Shaping a Nanobody Against a NifU Domain Protein

The nanobody in this study covers an extended strand of its target, the loop that follows it, and one face of a neighbouring helix near the C-terminus. The target is a nitrogen-fixing NifU domain protein from Pseudomonadota, and the sequence may represent just one of its domains. All structures and binding outcomes here come from computer prediction, not from measurement.

Target sequence: MPGCELRADMFNEIIVKNFSDPAFASELDEATASIEIGNPVCGDRIRVQLDVTDGLIKRARYQAWGCATSLATGNVFCACIDGKPLSVVLDTSNDDIETMLGELEPSQHHCLEMLRALFQWLKQIHAPAK

Starting nanobody: QVQLVESGGGLVQAGGSLRLSCAVSGRIFEVYEMGWFRQAPGKEREFVAGIYWFLPSTYVADSAKGRFTISRDNAKNSVYLQMDSLKPEDTALYYCAASTFVWLGSPFLEEDAYYWGQGTQVTVSS

Backbone model:
Amino acid sequence: MPGCELRADMFNEIIVKNFSDPAFASELDEATASIEIGNPVCGDRIRVQLDVTDGLIKRARYQAWGCATSLATGNVFCACIDGKPLSVVLDTSNDDIETMLGELEPSQHHCLEMLRALFQWLKQIHAPAK
Amino acid sequence: QVQLVESGGGLVQAGGSLRLSCAVSGRIFEVYEMGWFRQAPGKEREFVAGIYWFLPSTYVADSAKGRFTISRDNAKNSVYLQMDSLKPEDTALYYCAASTFVWLGSPFLEEDAYYWGQGTQVTVSS
């Protein structure tokens, strides 16, 4: 009788694809940059590790603890930036970021906030200076 | 290893102002969130204000809203707490704290603070 226990209208196709087959979900042995961010209300966390050499993101990997949307968010982020020049990914517009996770329910908007923070973090890496 | 050194504490009369500074040194690229906590005699240490190094948001505890402002100067690797309209109830040892973990949408928890300064005393006389 459970039929549709998984509510398809709560998880869009981008989220489902990225949490079901998260190609970038692993640890990175020799990361040159790393961040862990979380949402204190739900306790969801995403840790991203990068291997950045000569302005190139050679590899991006992540770990996530939390809901399916959080697992998908890390994978979407890493898929966007893996193998690309840092300068190219820094040109990602706010409008592009807003759509990367598809149409989200209000309860999922914390993942968009985590995604925005990850892109802001990249700006800090690009200009390490010290 | 990150080192935090507070300064700017002292004795001030009620209604006065002080500016606390926290100088950050060492592996500063590992620190993403900074904050001020305070502990009055006989009380638990409490959050006062918090700021991110790379996000625009700041947080101020309800007891200090409208009177305290947290700010940063990334070029000087420093965080500041401007304290105005000081009250005797603000008398406490003020600590600078830093986290290697980022809590979005709220201040980081005391238990997640990874680095602490020695504290600077603020005494507000009536």

Residues are numbered sequentially along each chain, without an antibody numbering scheme. The target's strand runs from Thr32 to Asn39 and leads into Pro40, with Arg45 nearby, while the helix presents Met114, Ala117, Gln120, Trp121 and Gln124. The nanobody's third binding loop, CDR3, lies along the strand, CDR2 meets the helix, and CDR1 touches both. Each round makes one swap in the working design, the best nanobody so far, and is judged against it.

Round 1. The swap is Leu104Thr in CDR3. The leucine packs against the target's Met114 and Ala117, and its backbone hydrogen-bonds to that of target Gly38. The change is predicted to be strongly deleterious and is dropped. No reliable binding arrangement emerges, so new contacts cannot be assigned. Threonine is shorter, more polar and branched close to the backbone, and it probably fits this hydrophobic patch poorly.

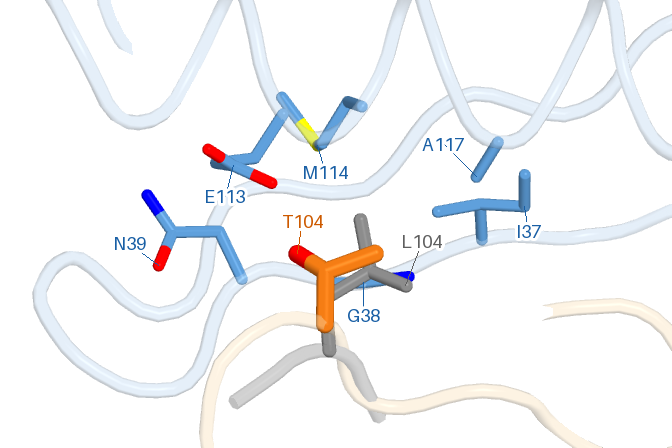
Leu104Thr near target Gly38, Met114 and Ala117, with the old side chain in gray, the new one in orange and target residues in blue. These views use one predicted model apiece and draw its polar contacts as dashes; the text goes by what most predictions agree on, which may be fewer bonds.

Round 2. Trp103Phe alters the adjacent CDR3 residue, whose indole ring lies across the target's Gly38, Asn39, Pro40 and Arg45. This swap is predicted to weaken binding greatly, and tryptophan stays. The model cannot place the variant with confidence. Phenylalanine is still aromatic, but its single ring may cover too little of the surface where the strand turns into a loop.

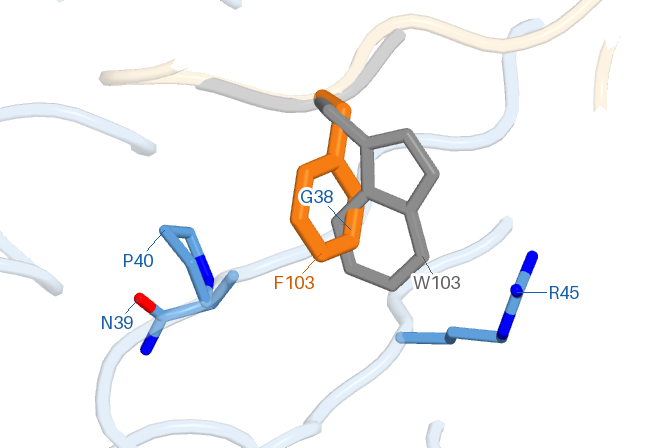
Trp103Phe beside target Gly38, Asn39, Pro40 and Arg45.

Round 3. Phe101Trp enlarges a CDR3 ring that rests on target Glu36, Ile37, Gly38 and Arg45. The predicted effect is severely deleterious, leaving the working design unchanged. Again there is no trustworthy complex to inspect. A plausible reading is that the space beside the strand and the arginine accepts a phenyl ring but not the wider indole.

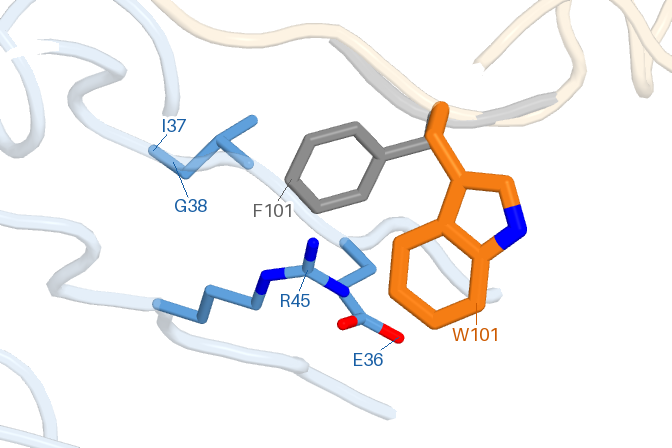
Phe101Trp, with the variant laid onto the earlier design's pose, near target Glu36, Ile37, Gly38 and Arg45.

Round 4. In CDR1, Tyr32Asn replaces a residue that packs on the target's Ile35 and Trp121 and hydrogen-bonds to both Trp121 and the backbone of Ser34. The swap is predicted to be beneficial, and the variant becomes the working design. Of those contacts, Asn32 keeps only the packing on Ile35. Elsewhere, binder Phe29 gains contact with target Ala33, while binder Val102 loses it with target Ile37. These changes alone do not explain the gain, though a smaller residue may let CDR1 settle more comfortably against the strand.

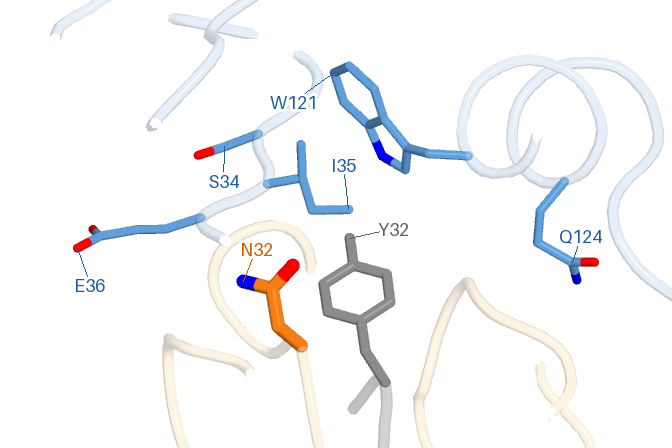
Tyr32Asn among target Ser34, Ile35 and Trp121.

Round 5. Thr100Ser removes a methyl group from a CDR3 residue that only grazes target Glu36. It is predicted to be neutral, so threonine is retained. Ser100 forms a backbone hydrogen bond with Glu36. Binder Arg27 bonds to the backbone of target Ala31, and binder Asn32 to target Trp121 and the Ser34 backbone. Meanwhile binder Phe101 loses packing on target Ile37, and binder Trp103 on target Gly43. The gains and losses may simply cancel.

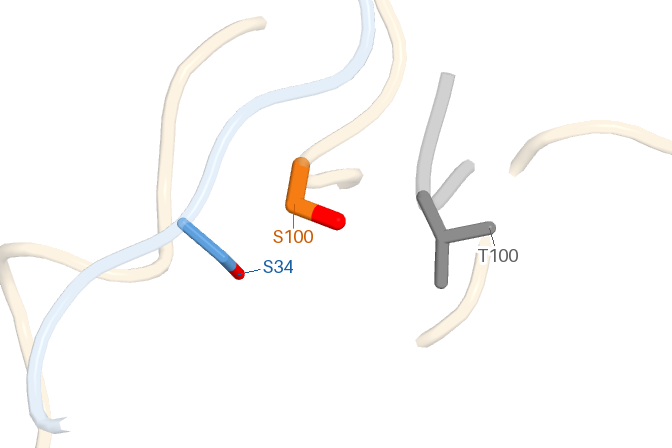
Thr100Ser beside target Ser34.

Round 6. Pro56Lys changes a CDR2 residue in marginal contact with target Gln120. Binding is predicted to weaken, and the swap is discarded. The lysine merely brushes target Gln124. Binder Asn32 gains a hydrogen bond to the target's Ser34 backbone, but binder Trp103 leaves target Arg45. Proline restricts backbone motion, so its value probably lies in holding the shape of CDR2.

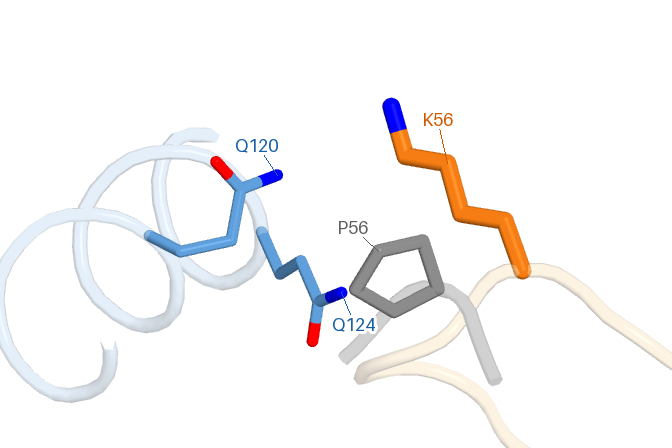
Pro56Lys near target Gln120 and Gln124.

Round 7. Val102Asn falls in the stretch of CDR3 that pairs with the target strand, where valine makes backbone hydrogen bonds to Glu36 and Gly38. The swap is predicted to be deleterious and is not kept. Asn102 retains only the Gly38 bond, although binder Asn32 now bonds to the backbone of target Glu36. Valine favors an extended backbone much more than asparagine does, which suggests how a side-chain change could loosen main-chain pairing.

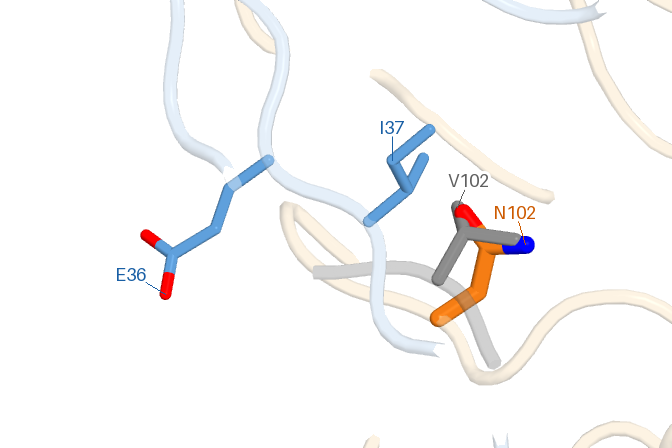
Val102Asn alongside target Glu36 and Ile37.

Round 8. Phe101Trp is tried again, now in the design carrying Asn32, where the phenylalanine still packs on target Glu36, Ile37, Gly38 and Arg45. It is predicted to weaken binding sharply, and phenylalanine remains. As before, no convincing complex forms. The same result in both backgrounds supports the idea of a local limit on ring size.

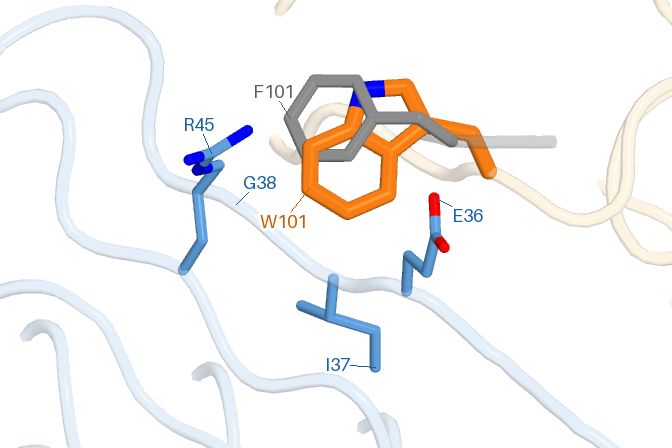
Phe101Trp near target Glu36, Ile37, Gly38 and Arg45.

Round 9. Phe54Leu exchanges an aromatic CDR2 side chain for an aliphatic one. In the working design, the ring packs on the target helix at Trp121 and Gln124. The prediction is weaker binding, so the swap is set aside. Leu54 touches target Ile35 and Trp121 but no longer Gln124. Binder Asn32 gains its bond to the target's Ser34 backbone, and binder Trp103 loses target Arg45. A broad, flat ring likely covers this helix face better than leucine can.

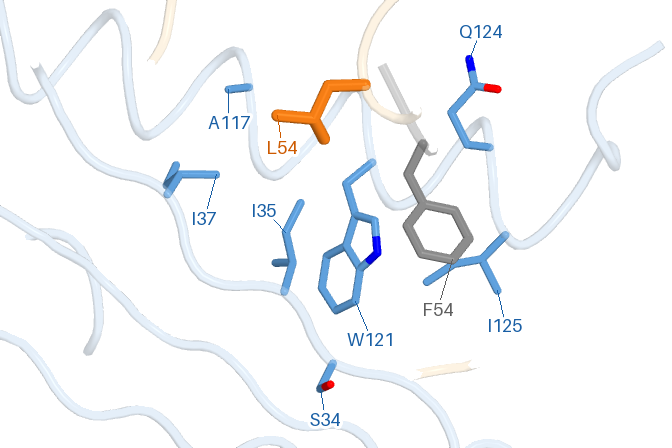
Phe54Leu near target Ile35, Trp121 and Gln124.

Round 10. Val102Tyr returns to the CDR3 residue whose backbone bonds to target Glu36 and Gly38. This swap is predicted to be highly deleterious, and valine stays. The variant has no dependable placement on the target. Tyrosine is generally at home in strands, so bulk is the likelier problem. Together with round 7, this points to a need for a compact side chain that favors strand geometry.

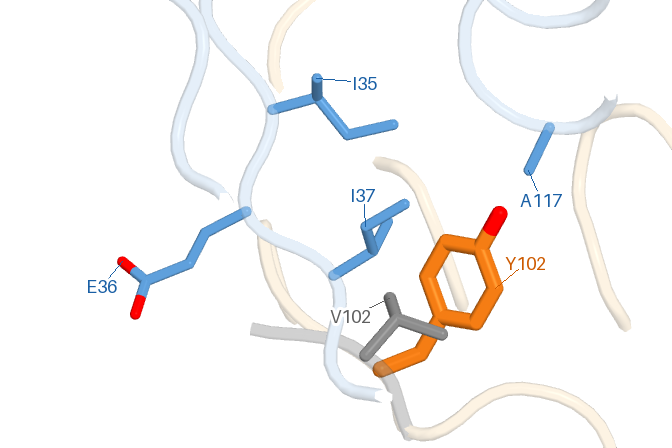
Val102Tyr near target Ile35, Glu36, Ile37 and Ala117.

Round 11. Ser106Thr adds a methyl group to a CDR3 residue that lightly touches target Pro40. The predicted effect is neutral, and the working design keeps serine. Thr106 does pack against the proline, but this added contact at the edge of the interface appears to be worth little.

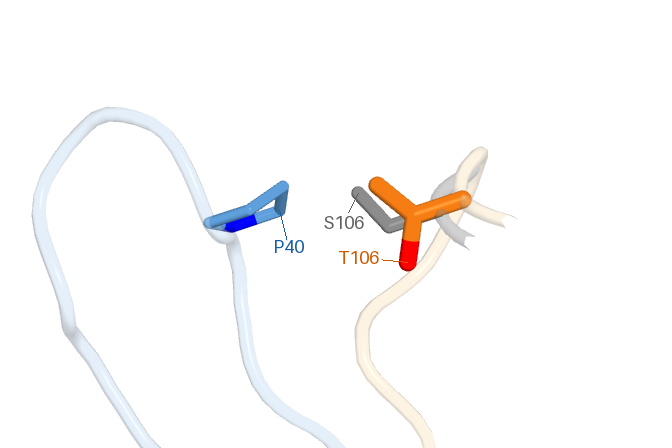
Ser106Thr beside target Pro40.

Round 12. Phe108Leu lies further along CDR3, at a residue with no consistent target contact. Binding is predicted to be essentially unchanged, and the swap is not adopted. Leucine also stays clear of the target. Whatever this position does within the nanobody, either hydrophobic residue seems able to do it.

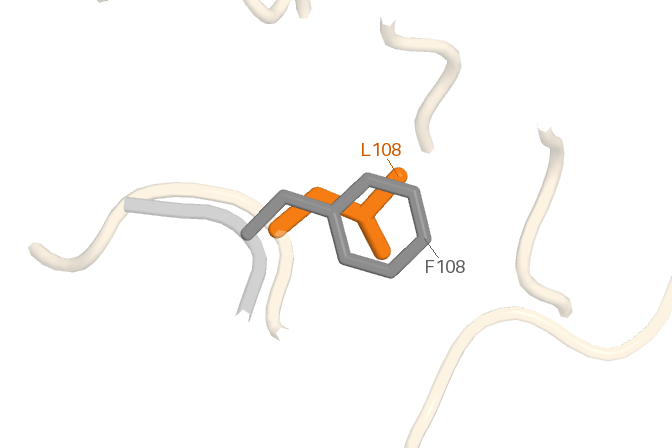
Phe108Leu, with no target residue close enough to be drawn.

Round 13. Trp53Leu shrinks a CDR2 residue that just reaches target Gln124. The swap is predicted to strengthen binding and joins Asn32 in the working design. Leu53 has equally slight contact with Gln124, and the differences appear elsewhere. Binder Phe29 now packs on target Ile125, and binder Asn32 hydrogen-bonds to target Trp121 and the Ser34 backbone, while binder Trp103 gives up target Gly43 and Arg45. The benefit is probably indirect, with the less bulky residue allowing CDR1 to seat better.

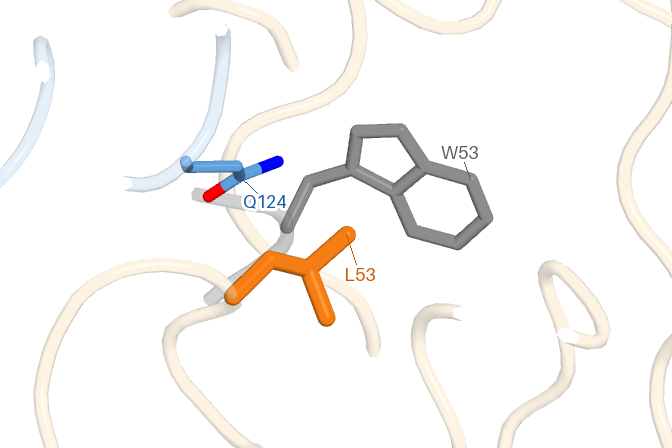
Trp53Leu near target Gln124.

Round 14. Leu104Met replaces the CDR3 leucine, which now packs on target Ile37, Met114 and Ala117 and bonds to the Gly38 backbone. A large loss of binding is predicted, so leucine is kept. Yet methionine preserves all of these contacts. Binder Thr100 trades packing on target Ile35 for a hydrogen bond to the Ser34 backbone, and binder Trp103 regains target Arg45. The contacts do not account for so large an effect. Perhaps the flexible, unbranched chain fills the site less snugly.

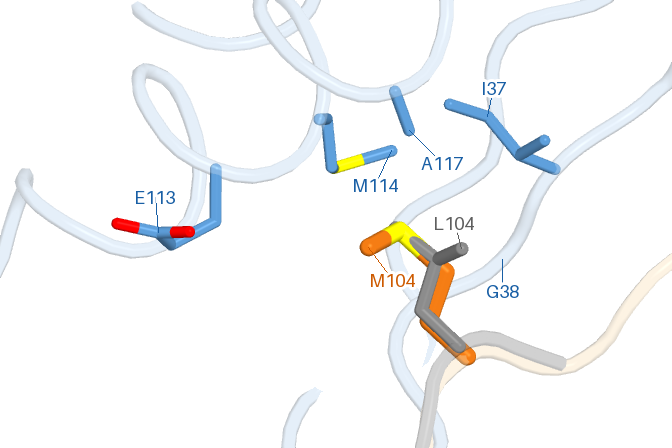
Leu104Met among target Ile37, Gly38, Met114 and Ala117.

Round 15. Ser106Ala removes the hydroxyl from a CDR3 residue that by now packs on target Pro40. This is predicted to be beneficial, and Ala106 is carried forward. Alanine packs on the same proline, with no contact changes elsewhere. A small nonpolar group may suit the proline ring better than one carrying a hydroxyl, which would also fit the lack of gain from threonine.

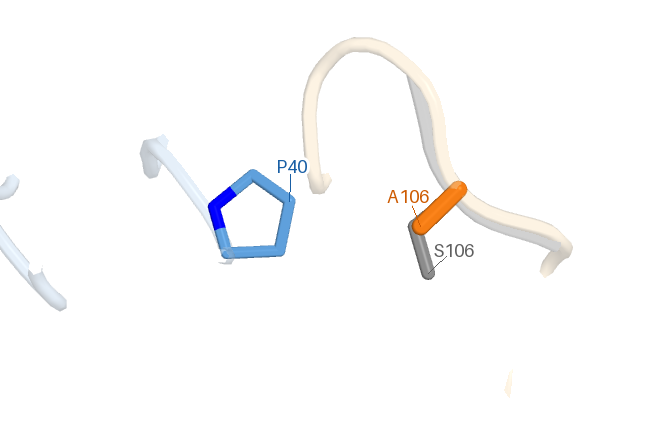
Ser106Ala beside target Pro40.

Round 16. Leu53Gly removes the CDR2 side chain that skims target Gln124. The swap is predicted to weaken binding substantially, and leucine stays. Gly53 still skims Gln124, but binder Phe29 loses its packing on target Ile125 and its backbone bond to Ser34, and binder Thr100 loses target Ile35. New packing of binder Phe29 on target Thr32 and binder Trp103 on target Gly43 does not compensate. Position 53 seems to need moderate bulk to support the loops, with tryptophan supplying too much and glycine too little.

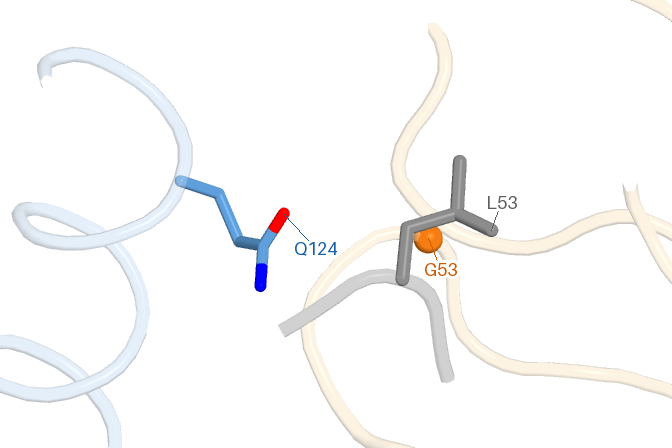
Leu53Gly near target Gln124.

Round 17. Leu104Ile substitutes an isomer for the CDR3 leucine that packs on target Ile37, Met114 and Ala117 and bonds to Gly38. It is predicted to be strongly deleterious and is rejected. Ile104 keeps the other contacts but loses Met114. Binder Phe29 also loses target Ile125 and its backbone bond to Ser34, and binder Thr100 loses its backbone bond to target Glu36. Moving the branch nearer the backbone probably shortens the reach toward the helix and disturbs pairing along the strand.

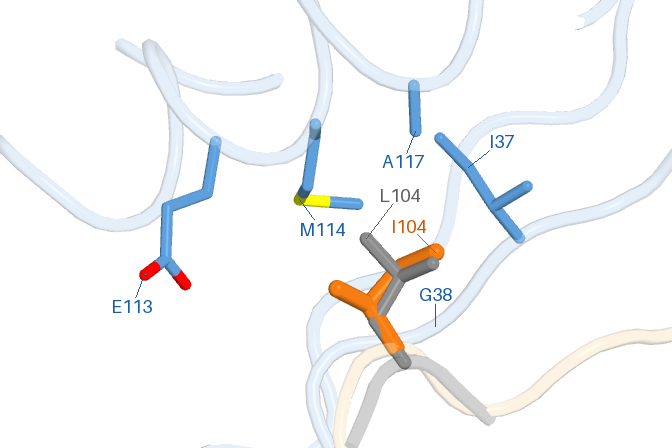
Leu104Ile among target Ile37, Gly38, Met114 and Ala117.

The best design overall comes from round 15 and carries Tyr32Asn, Trp53Leu and Ser106Ala. It is predicted to bind far better than the starting nanobody, and its interface is modelled with confidence.

Final nanobody: QVQLVESGGGLVQAGGSLRLSCAVSGRIFEVNEMGWFRQAPGKEREFVAGIYLFLPSTYVADSAKGRFTISRDNAKNSVYLQMDSLKPEDTALYYCAASTFVWLGAPFLEEDAYYWGQGTQVTVSS

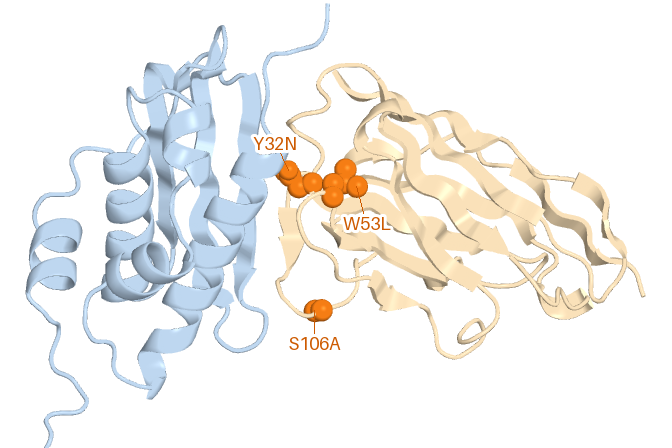
The whole final complex, with the target in pale blue, the binder in pale orange and the side chains that differ from the start as orange spheres.

The predictions favor a binder that pairs with the target strand while packing against the adjacent helix. Backbone hydrogen bonds join binder Phe29 to target Ser34, binder Thr100 and Val102 to target Glu36, and binder Val102 and Leu104 to target Gly38. Along this stretch of CDR3, the preferred side chains are phenylalanine at 101, compact valine at 102, tryptophan at 103 over the target's Pro40, and leucine at 104 between the target's Ile37, Met114 and Ala117.

On the helix side, the models favor an aromatic ring at binder position 54, supported by proline at 56 and a medium-sized hydrophobic residue at 53. A small polar residue at binder position 32 can bond to the target's Ser34 and Trp121, and alanine at binder position 106 suits the target's Pro40. Binder Arg27, Leu55 and framework Asn74 add contacts with target Ala31, Gln120 and Gln124 respectively, though their importance is untested. Positions 100 and 108 tolerate the conservative swaps tried.

The predictions argue most strongly against a larger ring at binder position 101, a bulky residue at 102, a smaller ring at 103, glycine at 53, and even close relatives of leucine at 104. At the centre of this interface, side-chain shape appears to matter as much as chemical class.